The target was the CUB domain of human enteropeptidase.

Target sequence: CGGPFELWEPNTTFSSTNFPNSYPNLAFCVWILNAQKGKNIQLHFQEFDLENINDVVEIRDGEEADSLLLAVYTGPGPVKDVFSTTNRMTVLLITNDVLARGGFKANFTTG

Starting antibody Fv, numbered sequentially along each chain: VH: QVQLVQSGAEVKKPGASVKVSCKAFGYDGLEQNSHWVRQAPGQGLEWVGWIGFDKDRINYAQKFQGRVTMTRDTSISTAYMELSRLRSDDTAVYYCARSNKYSLRMDIWGQGTMVTVSS VL: DIQMTQSPSSVSASVGDRVTIACRASESSRLDLNWYQQRPGKAPQLLIYAVSVLQSGVPSRFSGSGSGTDFTLTINSLQPEDFATYYCQQESRSSVTFGGGTKLEIK

Predicted starting complex, target first:
């Protein structure tokens, strides 16, 4: 599904491709959340339903290859909010070639 | 399907240099970082370093600092590793590998290039 | 930086066995702990990343777990194609570190 999709406005909502319908197989989708320099990002998942173990959302503190991995979420259910220590956060949706679920819907705030 | 194809085997004398190439085929739309990992005969994996997609980030393992140079030519989808002042203990298979822009896990590997350093 | 210690260095097992391989980091770990499989004469292949996530195409008999400094790779119901050397790998700032490897041999 591509990207990176750059998001700048606090309280912006974003979702997996086709939400609330099933996300695509073999996806690699990238969202970069931005805050003003010196501010942090709080990511919140309003909806979350991924195929367990094989389909994941990775969340990183920054946009670099060596950025700290903050969380890796998979499976159904509510997931905890994620907080950055920098003003950028990368959200990755990575899915395999079988079994898709409804995906996710998320927003972020800055502070 | 992304595939990494490396240059052929090399035989070198101590003190020489070797330059190994790694060409990517089947671009999948992902920006990629190039890693080099070597394996001496009968030994484990040893990371040599990595060069970032945009060529601004280069990180070499401390052991190789000063002897290794990594470059890219994006116009031909090729990464290079040059190792100088070769010693007999540099004899190894040298693998290139890729990681996506946002991680350092190596999900695609080349077939390996045997570099033999002998008198 | 971080050093990775694998144990055992080798293990003999039979088809159908459950095998567990350990990896210990010298410092409190990050979630970026990966496992690679290398069959004889072949390049390594990514097996598991981020402690427990299976790479696409990897059979479900493989699983990863762990936290802190201690991580394990488990193979349920060992198959003939699983006889290989397994490496853990930690991503750190500016560098990558591999464990020493664990060779899994047929008994």
């Amino acid at each position: 599904c591509g990207g990176p999709f750059e998001l700048w406005e606090p309280n912006t909502t974003f979702s997996s491709t086709n939400f609330p319908n099933s996300y695509p197989n073999l996806a690699f989708c990238v969202w970069i959340l931005n805050a003003q320099k010196g501010k942090n990002i709080q990511l919140h998942f309003q909806e979350f339903d991924l195929e367990n173990i094989n389909d994941v959302v990775e969340i990183r503190d920054g946009e670099e290859a060596d950025s700290l991995l903050l969380a890796v979420y998979t499976g159904p259910g509510p997931v905890k909010d994620v907080f950055s220590t920098t003003n950028r956060m990368t959200v990755l949706l990575i899915t395999n070639d079988v079994l898709a679920r409804g995906g996710f819907k998320a927003n972020f705030t800055t502070g | 399907q992304v595939q990494l194809v490396q240059s052929g085997a090399e035989v070198k004398k101590p003190g020489a240099s070797v330059k190994v190439s790694c060409k990517a085929f089947g671009y999948d739309g992902l920006e990629q970082n190039s890693h080099w990992v070597r394996q001496a005969p009968g030994q484990g994996l040893e990371w040599v370093g990595w060069i970032g997609f945009d060529k601004d980030r280069i990180n070499y393992a401390q052991k190789f600092q000063g002897r290794v140079t990594m470059t890219r030519d994006t116009s031909i989808s090729t990464a290079y590793m040059e190792l100088s002042r070769l010693r007999s203990d540099d004899t190894a298979v040298y693998y290139c590998a890729r990681s996506n822009k946002y991680s350092l896990r190596m999900d695609i590997w080349g077939q390996g290039t045997m570099v033999t350093v002998s008198s | 930086d971080i050093q990775m210690t694998q144990s055992p260095s080798s293990v003999s097992a039979s088809v159908g066995d459950r095998v567990t391989i350990a990896c210990r980091a010298s410092e409190s770990s990050r979630l970026d702990l990966n496992w690679y499989q290398q069959r004889p004469g072949k390049a390594p292949q990514l097996l598991i990343y981020a402690v427990s996530v299976l790479q696409s195409g990897v059979p479900s008999r493989f699983s990863g777990s762990g936290s802190g400094t201690d991580f394990t790779l488990t193979i349920n119901s060992l198959q003939p194609e699983d006889f290989a050397t397994y490496y853990c790998q930690q991503e750190s700032r500016s560098s990558v570190t591999f464990g020493g490897g664990t060779k899994l041999e047929i008994k």

Every structure and outcome here was predicted by a model, and none was measured in an experiment.

## Variant 1: Heavy-chain G52

We began with heavy-chain G52→S, at a CDR-H2 glycine that had no stable contact with the target. The modelled interface improved, and this variant became the running best.

The serine made no stable contact either, but heavy-chain W50 now rested against target A65. Serine is less flexible than glycine, so it may have helped indirectly by steadying the loop.

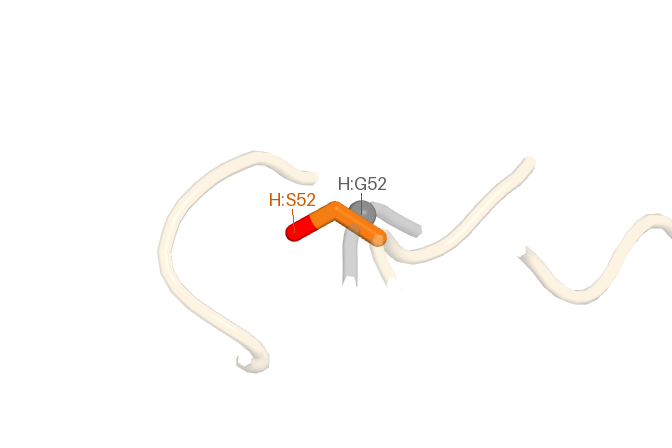
Heavy-chain G52→S is shown with the old residue in gray and the new in orange; target residues, blue in close-ups, are too distant to appear here. Dashes in these pictures mark polar contacts in a single prediction; a bond that most other predictions lack is treated as absent in the text.

## Variant 2: Edits on both chains

Next came heavy-chain N100→T with light-chain S52→F and E91→S. N100 had lain against target F28, E91 had only grazed target A65, and S52 had no regular partner. Again the modelled interface improved, and all three edits were carried forward.

T100 kept the contact with F28, while S91 stayed clear of the target. F52 reached target V72, as did light-chain A50, and light-chain Y49 met target V56. Heavy-chain W50 left target A65, and light-chain S94 lost a hydrogen bond to target D66. Better cover for the hydrophobic valines plausibly explained the gain, though no edit was tested alone.

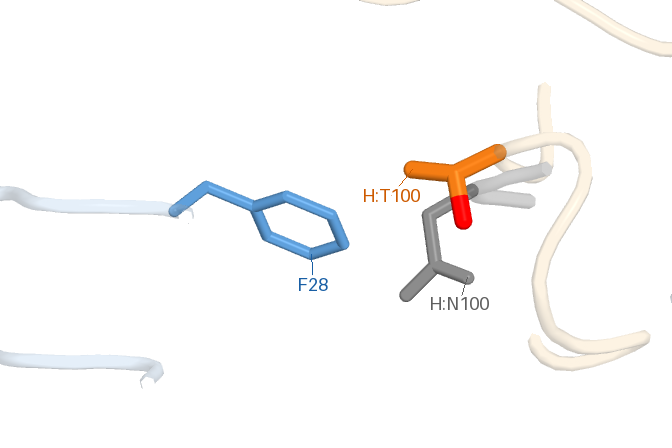
Heavy-chain N100→T is shown beside target F28.

## Variant 3: Heavy-chain R105

Heavy-chain R105→L replaced a CDR-H3 arginine that formed a salt bridge with target E58 but also sat near the like charge of target R60. The modelled interface probably deteriorated, so the arginine stayed.

Leucine found no lasting partner, and heavy-chain T100 lost touch with target F28. The salt bridge seemed to be worth more than any relief from repulsion.

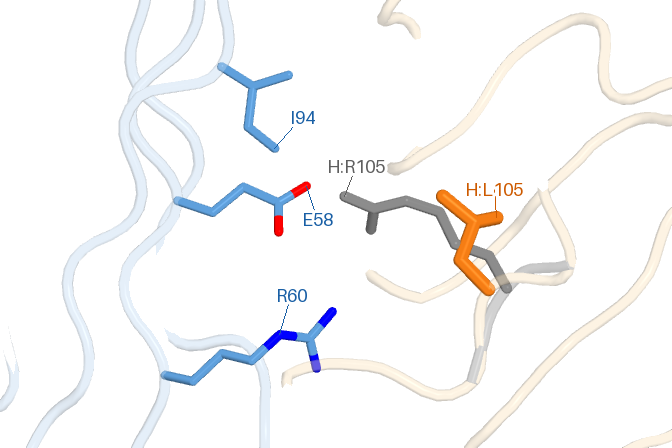
Heavy-chain R105→L appears with target E58, R60 and I94.

## Variant 4: Heavy-chain M106

One position along, heavy-chain M106→I changed a residue that did not engage the target. The modelled interface was essentially unchanged, and the running best stood.

Isoleucine did not engage it either. Neighbouring heavy-chain L104 traded its packing against target D66 for a backbone hydrogen bond with target A65, and such shifts may have cancelled out.

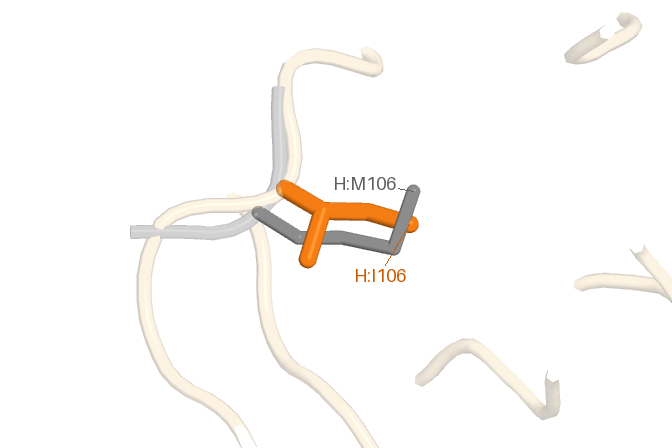
Heavy-chain M106→I is shown with no target residue near enough to draw.

## Variant 5: Heavy-chain N33

In CDR-H1, heavy-chain N33→L replaced an asparagine that just brushed target A65. This left the modelled interface much as it was, and the edit was not kept.

Leucine did settle against A65, but heavy-chain L30 came away from target F28, and light-chain Y49 from target V56. The local gain was apparently offset elsewhere.

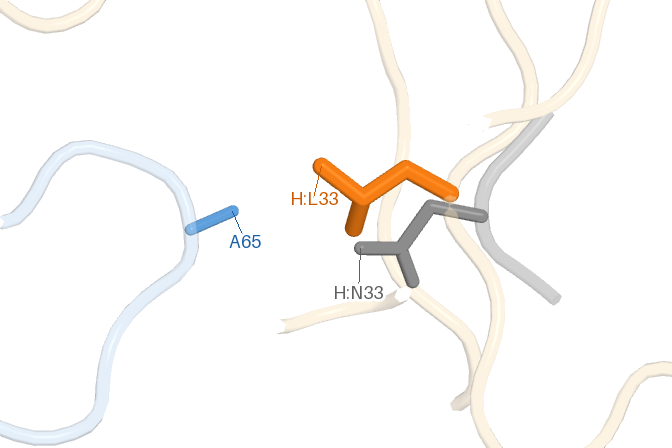
Heavy-chain N33→L is shown next to target A65.

## Variant 6: Heavy-chain K101

Heavy-chain K101→N altered a lysine whose backbone was hydrogen-bonded to the backbone of target A65. The modelled interface held level, and the running best kept its lysine.

Asparagine made the same bond. Because that bond used only main-chain atoms, it presumably had little need of the lysine's charge.

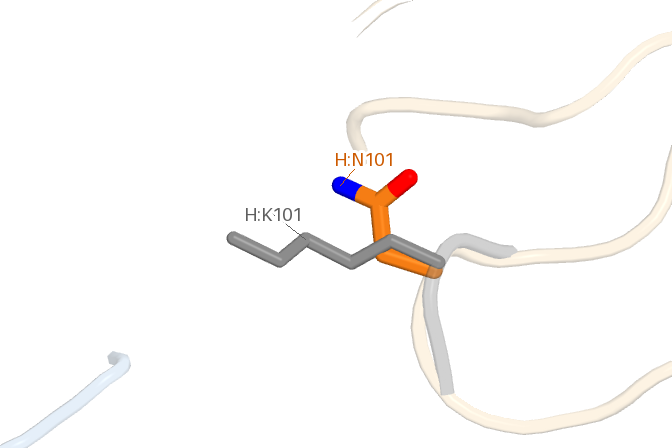
Heavy-chain K101→N appears without target residues, none being within drawing range.

## Variant 7: Three conservative edits

This variant combined heavy-chain L30→I with light-chain D32→E and V96→L. L30 had touched target F28, D32 had paired with target R60 and leaned on target L69, and V96 had no consistent contact. The modelled interface deteriorated slightly, and the set was dropped.

I30 still met F28, and L96 remained off the target. The longer E32 kept the salt bridge to R60 but left L69 and approached the negative charge of target E58. That repulsion may have contributed, although the edits were not separated.

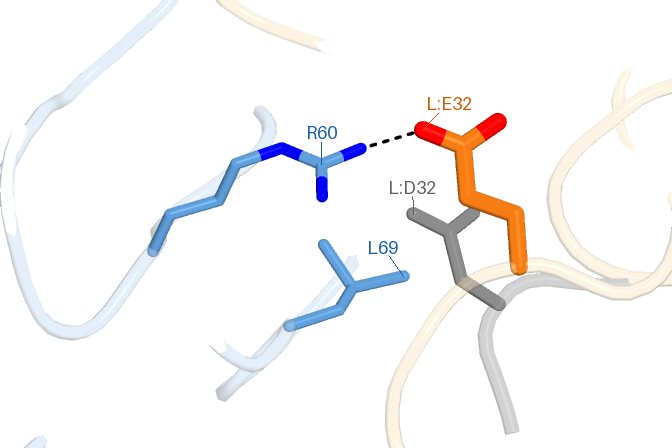
Light-chain D32→E is shown with target R60 and L69.

## Variant 8: Three basic residues

Heavy-chain K101→I came with light-chain R30→F and R93→N. On the target, K101 had bonded to the backbone of A65, R30 had lain against L68, and R93 had skimmed D66. The modelled interface deteriorated, leaving the running best in place.

Each new residue preserved its predecessor's contact. Elsewhere, however, target D66 lost its salt bridge with heavy-chain R57 and its packing with heavy-chain L104, while gaining a hydrogen bond from light-chain S94. The cost may therefore have been indirect.

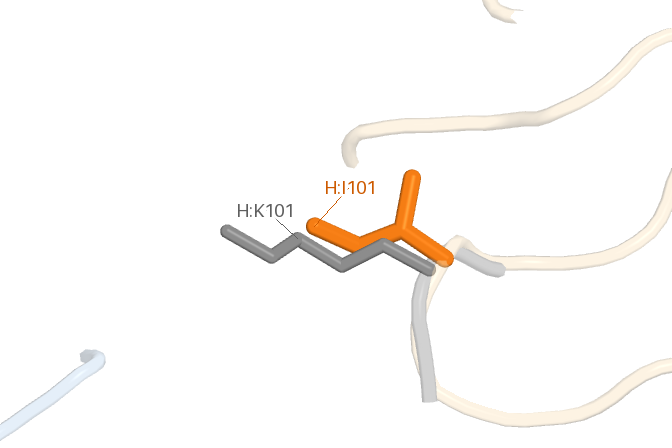
Heavy-chain K101→I is shown with no target residue close enough to include.

## Variant 9: Edits in four loops

Heavy-chain L30→I and light-chain D32→E returned, now with heavy-chain F53→M and M106→Q. L30 had contacted target F28, and D32 target R60 and L69, while F53 and M106 had no stable partners. The modelled interface improved slightly, and all four edits entered the running best.

I30 stayed on F28, M53 and Q106 remained out of contact, and light-chain S94 gained packing against target D66. This time E32 held both R60 and L69 without crowding target E58. The contrast with variant 7 suggested that the accompanying edits mattered, but it singled out none.

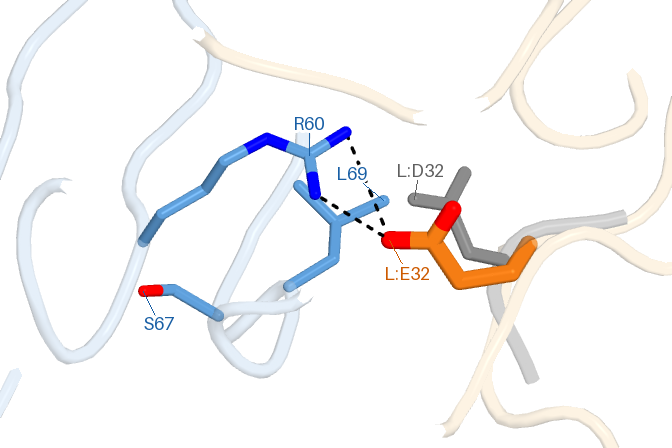
Light-chain D32→E appears among target R60, S67 and L69.

## Variant 10: CDR-H3 and CDR-L1

Heavy-chain Y102→S and S103→E were combined with light-chain E32→M. Y102 had nestled among target F28, V30, T90 and L92, with a backbone hydrogen bond to target R60. S103 had lightly touched target R60 and A65, and E32 had held target R60 and L69. The modelled interface deteriorated sharply, and nothing was kept.

The antibody could no longer be placed reliably, so its new contacts could not be read. Removing a large aromatic ring from a mostly hydrophobic patch was a likely cause, but so was removing the acidic partner of R60.

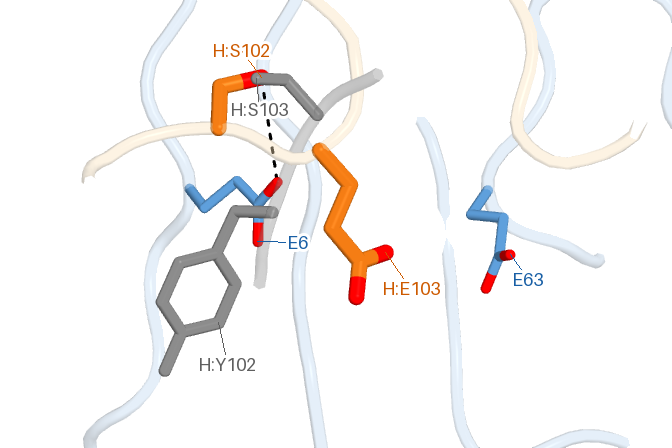
Heavy-chain Y102→S and S103→E are shown with target E6 and E63, the old binder overlaid on the new pose.

## Variant 11: Heavy-chain K101 again

Heavy-chain K101→L revisited the residue bonded to the backbone of target A65. There was no appreciable change in the modelled interface, and the running best stood.

Leucine retained the bond, as asparagine had. Heavy-chain K55 gained salt bridges to target E63 and E64, without evident benefit, perhaps because water competes well for exposed charges.

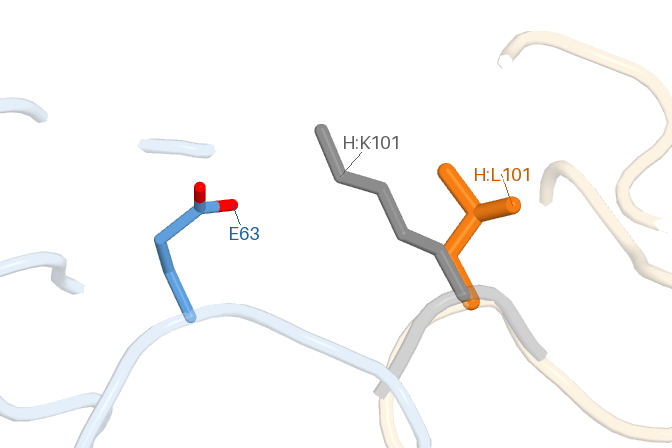
Heavy-chain K101→L is shown near target E63.

## Variant 12: Three contact residues

Here the edits were heavy-chain I30→L and R105→N with light-chain V53→F. On the target, I30 had touched F28, R105 had paired with E58, and V53 had rested on V56. A large deterioration of the modelled interface followed, and the variant was discarded.

No dependable binding arrangement emerged. Leucine had served at heavy-chain position 30 before, so suspicion fell on the lost arginine, in line with variant 3, or on the bulk of phenylalanine where a valine had fitted.

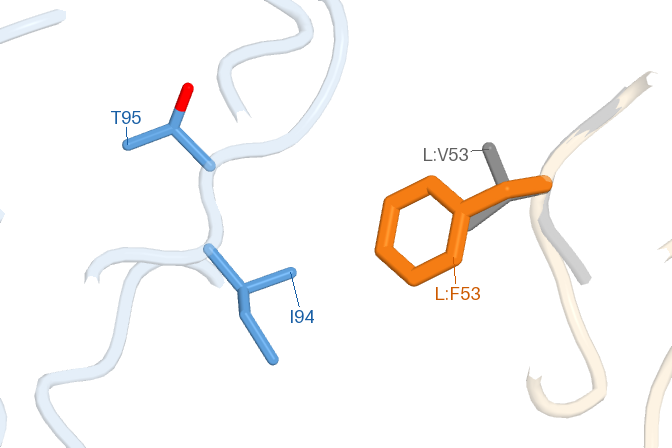
Light-chain V53→F appears with target I94 and T95, the old binder superimposed on the new pose.

## Variant 13: CDR-H1 and CDR-H3

Heavy-chain G29→S, T100→N, Q106→I and D107→N came together. Of the old residues, only T100 had a persistent contact, with target F28. The modelled interface stayed about the same, and the edits were set aside.

N100 also met F28, and the other three remained unengaged. Heavy-chain K55 paired with target E63 and E64, while heavy-chain K101 and L104 lost their respective contacts with target A65 and D66. It looked like an even exchange along one target loop.

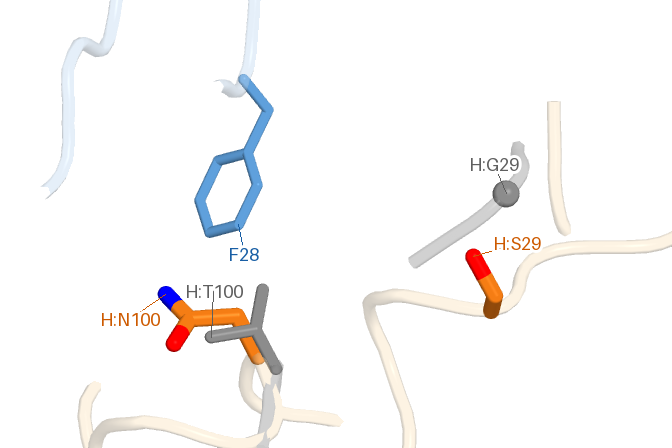
Heavy-chain T100→N and G29→S are shown with target F28.

## Variant 14: Across the heavy-chain loops

This variant carried heavy-chain I30→L, M53→F, I58→T and K101→I. I30 had lain on target F28 and K101 had bonded to target A65, whereas M53 and I58 had no regular contacts. The modelled interface deteriorated, so the running best was retained.

I101 kept the backbone bond, and F53 and T58 stayed off the target. But L30 slipped from F28, and heavy-chain R57 lost its salt bridges to target E64 and D66. Variant 8 had also contained K101→I and lost the bridge to D66, a suggestive parallel, although neither variant isolated that edit.

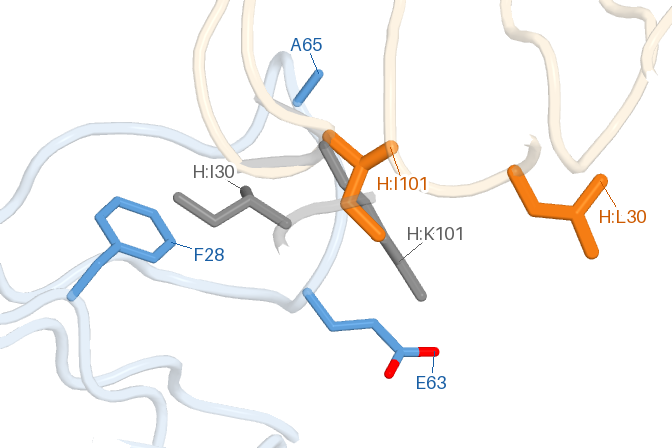
Heavy-chain K101→I and I30→L appear with target F28, E63 and A65.

## Variant 15: CDR-H3 with light-chain E32

Heavy-chain T100→N, Q106→I and D107→N were joined by light-chain E32→D. T100 had touched target F28, E32 had engaged target R60 and L69, and the other two had no stable partners. The modelled interface hardly changed in quality, and the edits were not adopted.

N100 and D32 preserved those contacts, and the exchange along the target loop seen in variant 13 recurred. Either acid seemed able to partner R60.

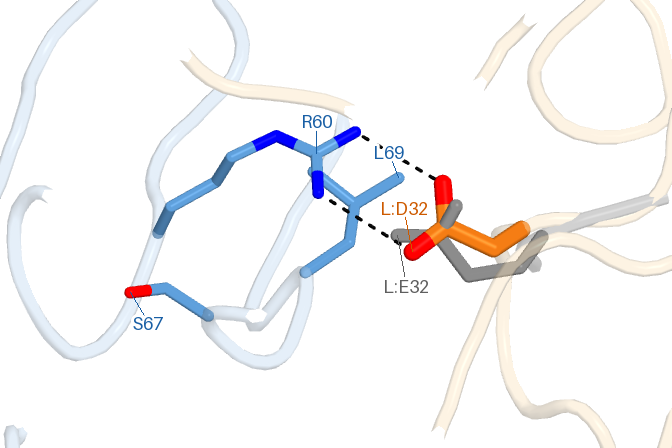
Light-chain E32→D is shown with target R60, S67 and L69.

## What the predictions favored

The overall best was variant 9, whose modelled interface was confidently predicted and greatly improved over the start. It carried heavy-chain L30→I, G52→S, F53→M, N100→T and M106→Q, with light-chain D32→E, S52→F and E91→S.

Its sequence was: VH: QVQLVQSGAEVKKPGASVKVSCKAFGYDGIEQNSHWVRQAPGQGLEWVGWISMDKDRINYAQKFQGRVTMTRDTSISTAYMELSRLRSDDTAVYYCARSTKYSLRQDIWGQGTMVTVSS VL: DIQMTQSPSSVSASVGDRVTIACRASESSRLELNWYQQRPGKAPQLLIYAVFVLQSGVPSRFSGSGSGTDFTLTINSLQPEDFATYYCQQSSRSSVTFGGGTKLEIK

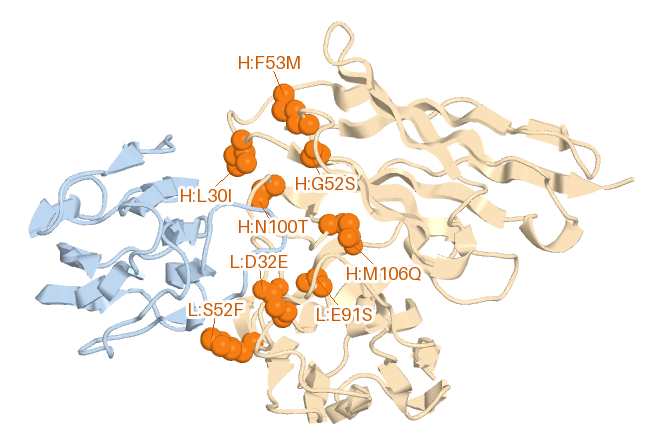
The whole final complex is shown with the target in pale blue, the binder in pale orange and the side chains that differ from the start as orange spheres.

So what did this target want? The predictions favored covering two hydrophobic patches. Aromatic heavy-chain Y102 lay across target F28, V30, T90 and L92, with heavy-chain I30 and T100 also against F28. Light-chain Y49, A50, F52 and V53 covered target V56 and V72 with a mix of aromatic and small nonpolar side chains.

They also favored complementary charges: heavy-chain R57 for target E64 and D66, heavy-chain R105 for target E58, and an acid at light-chain position 32 for target R60. Heavy-chain position 101 bonded to target A65 through its backbone and accepted lysine, asparagine or leucine, while nonpolar heavy-chain L104 packed alongside. Away from direct contact, serine was preferred to glycine at heavy-chain position 52.

The predictions argued against shrinking heavy-chain Y102, removing those charges, enlarging light-chain V53 or putting isoleucine at heavy-chain position 101. Most of these warnings came from combined edits, so they applied more firmly to the combinations than to any single residue.